# A nanobody against a Propionibacteriales carrier domain

The target is a carrier domain-containing protein from Propionibacteriales.

Target sequence: MTLPTPDITSVTTQDAWDAELRSALDGLLADDALAAAFAAPDSDVFALGLDSVRAFELLDRLLDAGADIDFGEFTRRPTVSYLREQGLQIQP

Starting nanobody, numbered sequentially along the chain: QVQLQESGGGLVQPGGSLRLSCAASGSISGIFRVGWYRQDPGKGRELVALIFRVGVLTYAGSVKGRFTISRDNAKNTVYLEMSSLKPEDTAVYYCNALRLLRGGLAEDFWGQGTQVTVSS

Predicted starting complex, target first:
Amino acid sequence: MTLPTPDITSVTTQDAWDAELRSALDGLLADDALAAAFAAPDSDVFALGLDSVRAFELLDRLLDAGADIDFGEFTRRPTVSYLREQGLQIQP
Amino acid sequence: QVQLQESGGGLVQPGGSLRLSCAASGSISGIFRVGWYRQDPGKGRELVALIFRVGVLTYAGSVKGRFTISRDNAKNTVYLEMSSLKPEDTAVYYCNALRLLRGGLAEDFWGQGTQVTVSS
Repeated sequence: MTLPTPDITSVTTQDAWDAELRSALDGLLADDALAAAFAAPDSDVFALGLDSVRAFELLDRLLDAGADIDFGEFTRRPTVSYLREQGLQIQP
Repeated sequence: QVQLQESGGGLVQPGGSLRLSCAASGSISGIFRVGWYRQDPGKGRELVALIFRVGVLTYAGSVKGRFTISRDNAKNTVYLEMSSLKPEDTAVYYCNALRLLRGGLAEDFWGQGTQVTVSS
């Protein structure tokens, strides 16, 4: 049985998606709230200070990155974990 | 729909330099990832370099310090600047673009390839 070798493309792609998420949330959350959201990825970002106007802006920014995220689904699970899942199927 | 056209390949002496271009027919500003891959006959494609929409860059270890990937969104073009070329860099070089789709799915596009030959 051959153990899989880590794929630099997969690791870098996951890191780049996290960078997209952080960039998209920058200026929409206070710096300490942004840090908390990523440190505890199941945290409710509305509770951390994201209002609905800024949530639309967030999803518009992510659409510019190519991720078409449903607003209704996001509001049912408004977390970094949910946003990370929207990029988990990216494959080389 | 994105179509990719590579150019800039050719024959070069060891230690020489080349600049590859990957021109896109559609906008690349919204493309999640663009990369250069290379392939020897009878082998699979090997990653050379990646550039992400957010500006993150990645290089294969064998080309770090010698190759530079860059992007010009106004020209819809990604470049690979290759210096200190070695015979081992001889390959067909392919441009690849990855677009994100709904639900975390992705779609990729490939160019036709451009030959780089490093020989005395």

All structures and binding effects here are computed estimates that experiments would have to confirm.

## CDR1, CDR2 and CDR3 at the interface

If the binder takes on G30->P/R102->N, its engagement with the target will likely be impaired. In the starting design, G30 of CDR1 only grazes target residues D64 to G66, while R102 of CDR3 rests against target D68. Proline restricts the backbone and asparagine removes a positive charge beside an acid, but the mutant has no reliable pose to show whether either matters.

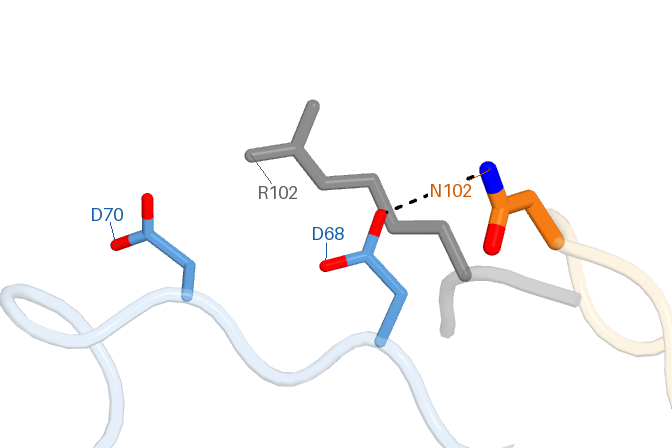
R102->N near target D68 and D70, with the old side chain in gray, the new one in orange and target residues in blue. Here and below, any dashes link polar atoms that lie close in one sampled model; only those that persist from model to model count as bonds in the text.

The F52->L/L98->M/L105->Y substitutions reduce predicted affinity. The binder's F52 lies on target T12, T13 and A16, and its L105 on target Q89, while L98 makes no lasting contact. Leucine may cover that helical surface less well than a flat ring, though with no dependable model of the mutant I cannot separate the swaps.

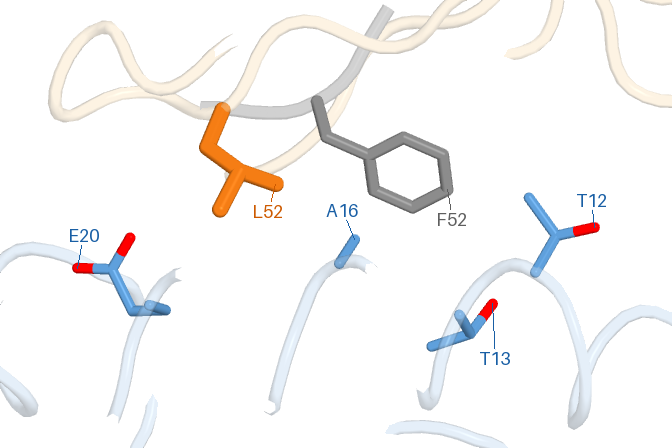
F52->L beside target T12, T13, A16 and E20.

By the calculations, F32->I/G104->T appears to compromise binding. The binder's F32 spans target T13, A16, W17 and E20, and G104 shares a backbone hydrogen bond with target Q86. The mutant's placement is uncertain; losing the broad ring or the glycine's flexibility could each be responsible.

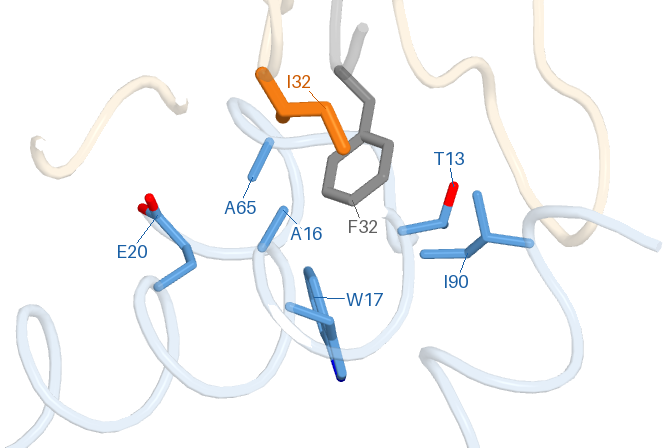
F32->I among target T13, A16, W17, E20, A65 and I90.

## CDR3 and the target's G66–D70 loop

With R102->S/A106->Q applied, predicted binding is greatly enhanced. Where the arginine merely leaned on target D68, S102 forms a backbone-to-backbone hydrogen bond with it and also bonds to the backbone of target D70. Q106 brushes target Q89, where alanine had no steady contact.

Elsewhere, the binder's L100 trades packing on target G66 for a backbone hydrogen bond, F32 reaches that same glycine, T58 bonds to target T12, and G104 loses its bond to target Q86. My reading is that a small polar residue lets CDR3 lie closely along the target loop, although Q106 may share the credit. This mutant becomes the parent sequence.

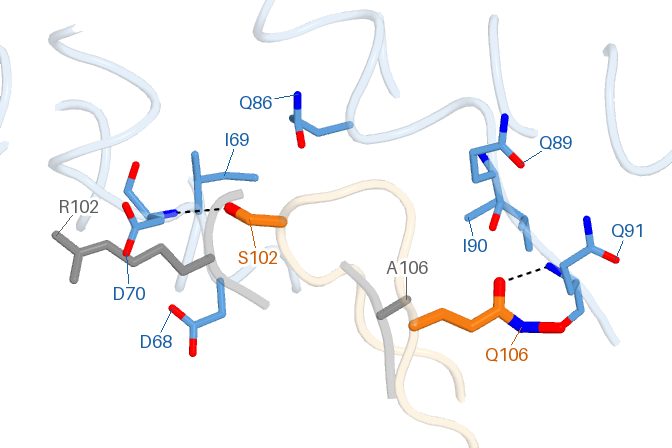
R102->S/A106->Q, with the old binder laid onto the new pose, near target D68 to D70, Q86 and Q89 to Q91.

If the binder takes on F52->Y/L100->V, its engagement will likely be severely impaired. In the parent sequence, F52 covers target T12, T13 and A16, while L100 sits against target W17, A67 and G87 and pairs its backbone with G66 and D68. Both swaps are chemically modest, and with no trustworthy pose the contacts do not explain the drop.

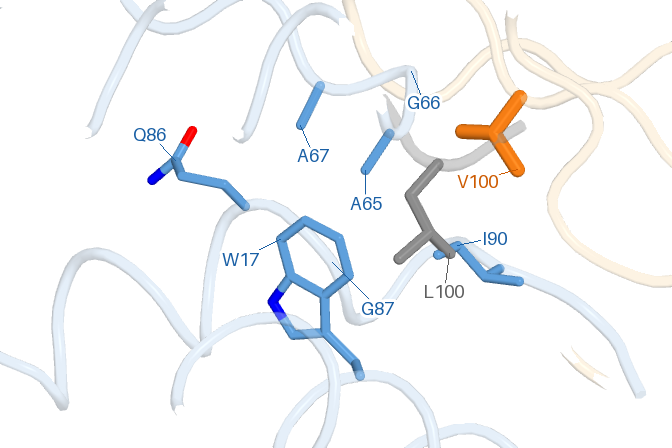
L100->V among target W17, A65 to A67, Q86, G87 and I90.

The G30->R/L100->V substitutions enhance predicted affinity. Glycine hardly reached the target, whereas R30 lies against target D64 and forms a salt bridge with it. V100 keeps leucine's backbone bonds and its contacts with target W17 and A67, exchanging G87 for Q86 and I90. Valine is evidently compatible with this site, so it does not by itself account for the previous mutant.

The binder also gains contacts with the target's tail: F32 with I90, R33 with the Q91 backbone and framework Y37 with P92. Its L50 loses packing on target T9, and T58 its bond to target T12. The salt bridge is a plausible source of the gain, though untested alone. Both swaps enter the parent sequence.

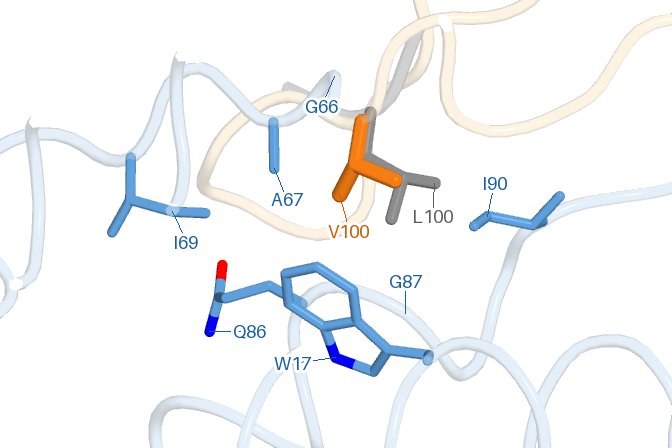
L100->V surrounded by target W17, G66, A67, I69, Q86, G87 and I90.

## The acidic patches and the target's tail

In the calculations, R53->I/S102->Y appears to compromise binding badly. The binder's R53 forms a salt bridge with target E20 and rests on A65, while S102 bonds to the backbone of target D68 and D70. Isoleucine cannot pair with an acid, and tyrosine may be too bulky for serine's place. No convincing pose emerges to decide between them.

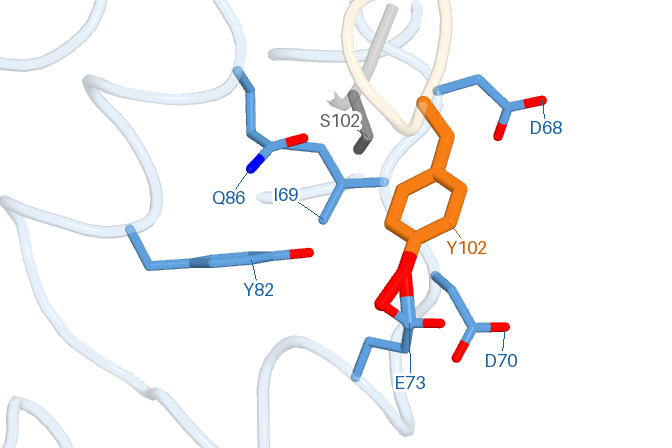
S102->Y near target D68 to D70, E73, Y82 and Q86.

With R30->S/L101->G/Q106->A applied, binding is expected to be sharply reduced. The swaps remove the arginine paired with target D64, a leucine that skims target D68 and Q86, and a glutamine that in this parent sequence lies on target I90 and bonds to the Q91 backbone. The mutant cannot be placed with confidence, perhaps because it gives up polar anchors on two loops at once.

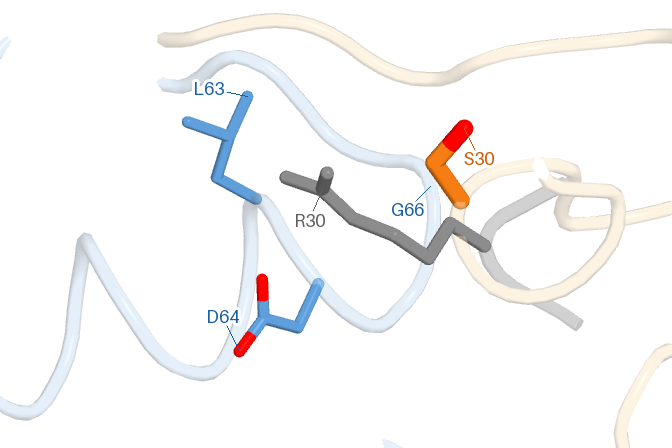
R30->S, with the mutant laid onto the earlier design's pose, beside target L63, D64 and G66.

If the binder takes on F52->I/G104->M, its engagement will likely be much weaker. Isoleucine replaces the ring lying on target T12, T13 and A16, and methionine replaces a glycine that only just meets target Q86 and Q89. There is no reliable pose. Each swap echoes an earlier setback, suggesting a need for a ring at 52, glycine at 104, or both.

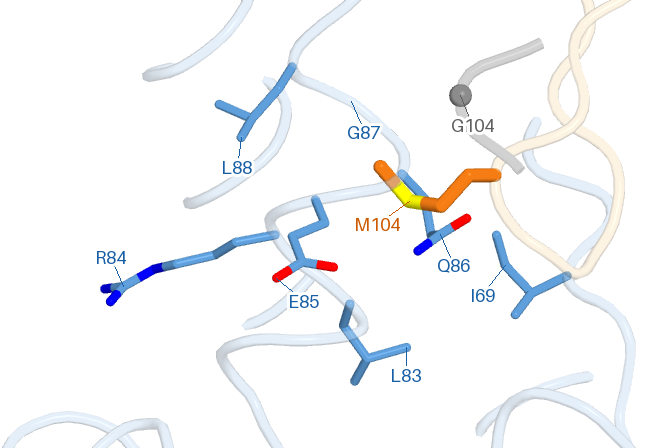
G104->M, with the mutant laid onto the earlier design's pose, near target I69 and L83 to L88.

The R30->Y/L98->W/R99->Q substitutions greatly reduce predicted affinity. In the parent sequence, R30 pairs with target D64, L98 touches target I90 and R99 lies on target G66. Two positive charges leave a binder facing an acidic target, and tryptophan may crowd the tail, but these remain guesses without a settled pose.

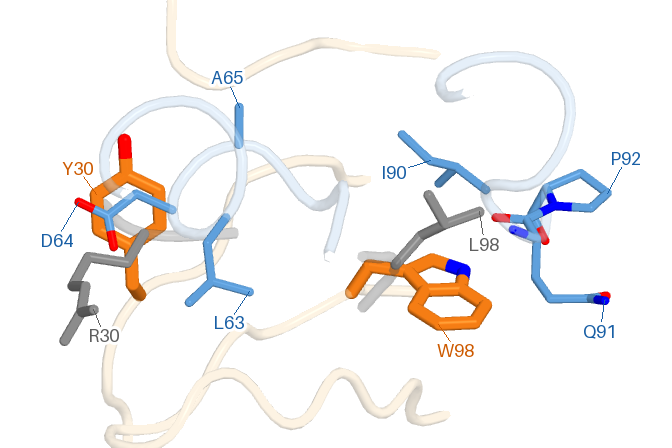
R30->Y/L98->W near target L63 to A65 and I90 to P92.

According to the modelling, L50->E/R53->L appears to compromise binding heavily. The binder's L50 has only a glancing contact with target T9, while R53 supplies the salt bridge to target E20. The mutant finds no dependable pose. As with isoleucine at 53, losing the charge pair is a reasonable suspect, although the added glutamate could also be costly.

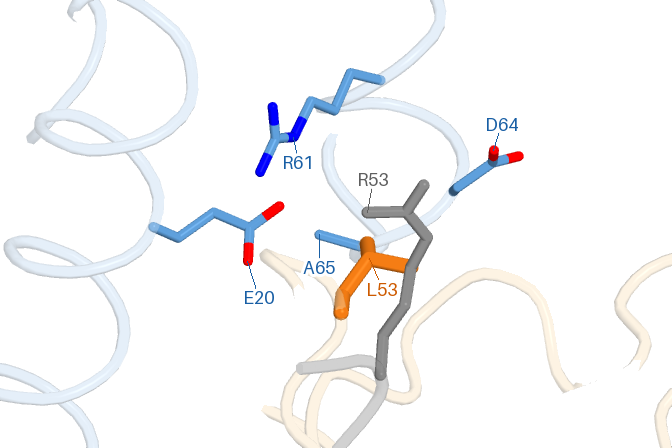
R53->L beside target E20, R61, D64 and A65.

## The T9–E20 helix and the rim around it

With F32->Y/S102->A applied, predicted binding falls steeply. The binder's F32 now sits among target T13, A16, W17, E20, G66 and I90, where an extra hydroxyl may be hard to accommodate. Alanine at 102 could keep the backbone pairing with target D68 but has no hydroxyl to offer D70. The mutant's pose is too uncertain to test either idea.

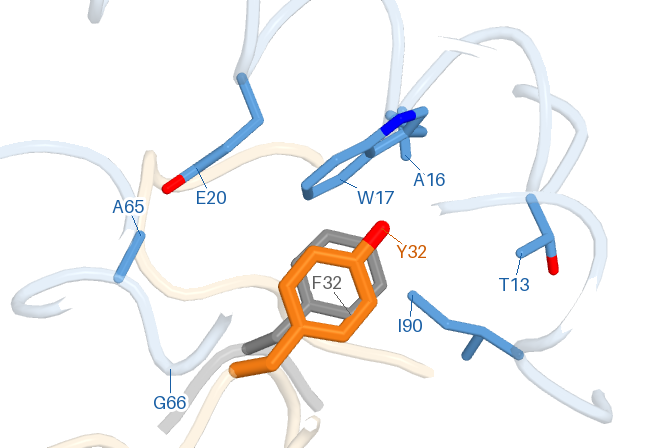
F32->Y among target T13, A16, W17, E20, A65, G66 and I90.

If the binder takes on I31->Y/F52->Y/T58->E, its engagement will likely be enhanced. Y52 keeps phenylalanine's contacts with target T12, T13 and A16 and adds a hydrogen bond to T13. E58 settles against target T9 and T12, which threonine only skimmed, and bonds to the T9 backbone. Y31, like isoleucine, hardly touches target A65 and G66, and R30 loses its packing on target D64 but keeps the salt bridge.

The new polar contacts along the helix probably explain the gain. Y52 also appeared in a mutant that fared much worse, so its value may depend on the surrounding sequence. All three swaps join the parent sequence.

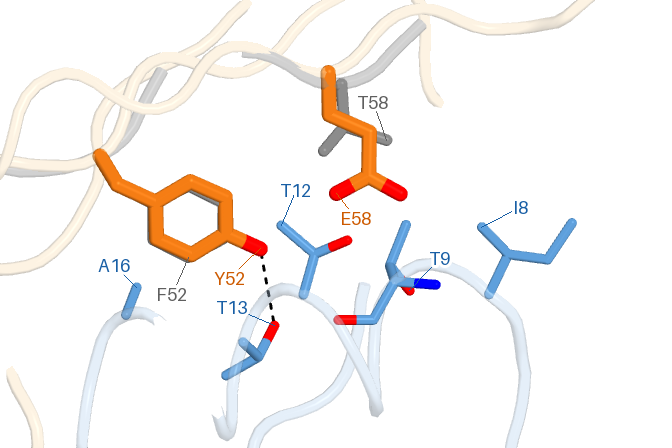
F52->Y/T58->E along target I8, T9, T12, T13 and A16.

The F32->L/G103->Y substitutions strongly reduce predicted affinity. Of phenylalanine's contacts with target T13, A16, W17, E20 and I90, leucine retains only W17. Y103 keeps glycine's backbone bond to target Q86 and both touches and hydrogen-bonds to target E73. The binder's S102 and G104 gain bonds to target Y82 and Q86 respectively, but V100 loses target W17 and E58 its bond to target T9. I infer that new bonds at the rim cannot make up for a poorly filled center.

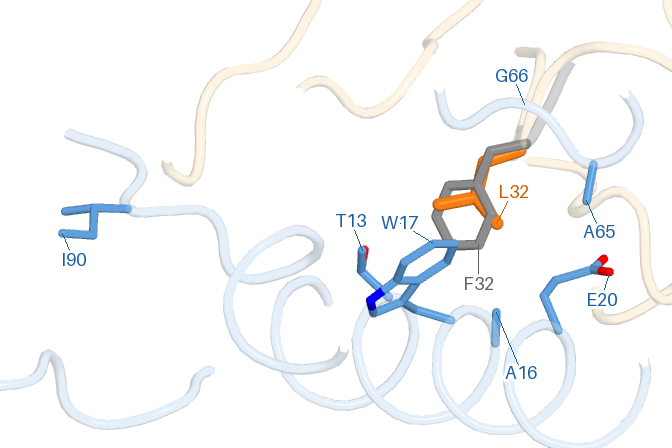
F32->L among target T13, A16, W17, E20, A65, G66 and I90.

By the calculations, V56->I/L105->G appears to be about neutral. I56 reaches target D15 and A16, where valine just brushed T12, and neither residue at binder position 105 makes steady contact. The binder's S102 picks up target I69, while E58 loses its hold on target T9. The gains and losses may simply cancel, and the parent sequence stays as it is.

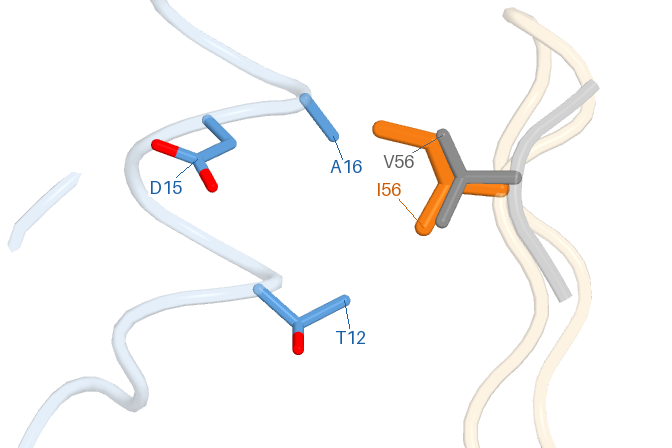
V56->I beside target T12, D15 and A16.

With R33->L/S102->D applied, binding is expected to be greatly reduced. The binder's R33 bonds to the backbone of target Q91, which a leucine side chain cannot do. Aspartate at 102 would put a negative charge beside target D68 and D70, where serine bonded to the backbone. Repulsion is plausible, but no firm pose is available to confirm it.

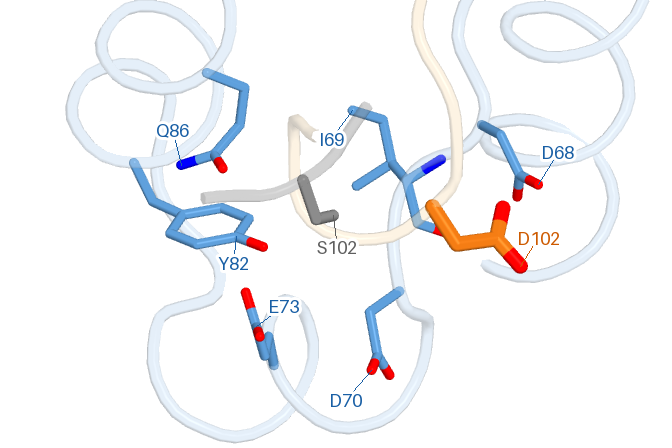
S102->D, with the mutant laid onto the earlier design's pose, near target D68 to D70, E73, Y82 and Q86.

## What the target wants from a binder

The best design carries G30->R/I31->Y/F52->Y/T58->E/L100->V/R102->S/A106->Q. It is predicted to bind far better than the starting nanobody, with a confidently modelled interface.

Its sequence: QVQLQESGGGLVQPGGSLRLSCAASGSISRYFRVGWYRQDPGKGRELVALIYRVGVLEYAGSVKGRFTISRDNAKNTVYLEMSSLKPEDTAVYYCNALRVLSGGLQEDFWGQGTQVTVSS

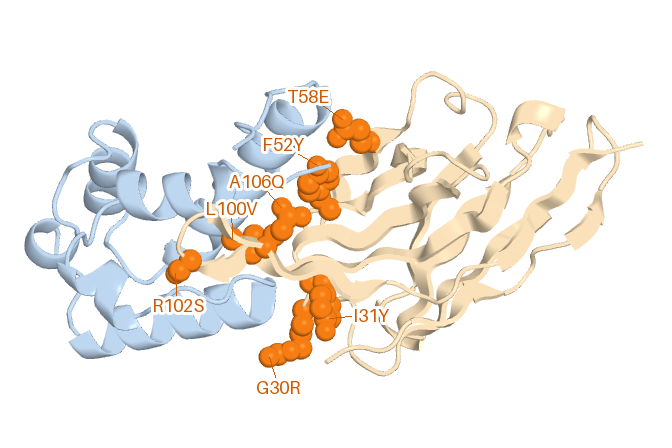
The whole final complex, with the target in pale blue, the binder in pale orange and side chains that differ from the start as orange spheres.

On the target helix, the predictions favor phenylalanine at binder position 32, reaching from T13 to E20 and across to I90, and a ring at 52 over T12, T13 and A16. Tyrosine there, together with glutamate at 58, adds hydrogen bonds to target T13 and T9. They also favor arginines at binder positions 30 and 53, paired with target D64 and E20.

In CDR3, they favor backbone pairing with target G66 and D68, with a compact hydrophobic residue at 100 against target W17 and a serine at 102. The target's tail is held by the binder's R33 and Q106, both bonded to the Q91 backbone, and by L98 and Y37 against I90 and P92 respectively. Binder positions 56 and 105 seem more forgiving.

The predictions argue against replacing F32, putting aliphatic residues at 52, removing the interface arginines, adding a side chain at 104, or making 102 bulky, acidic or nonpolar. Every swap was tried in combination, so these are patterns across mutants, and no single residue's effect is established.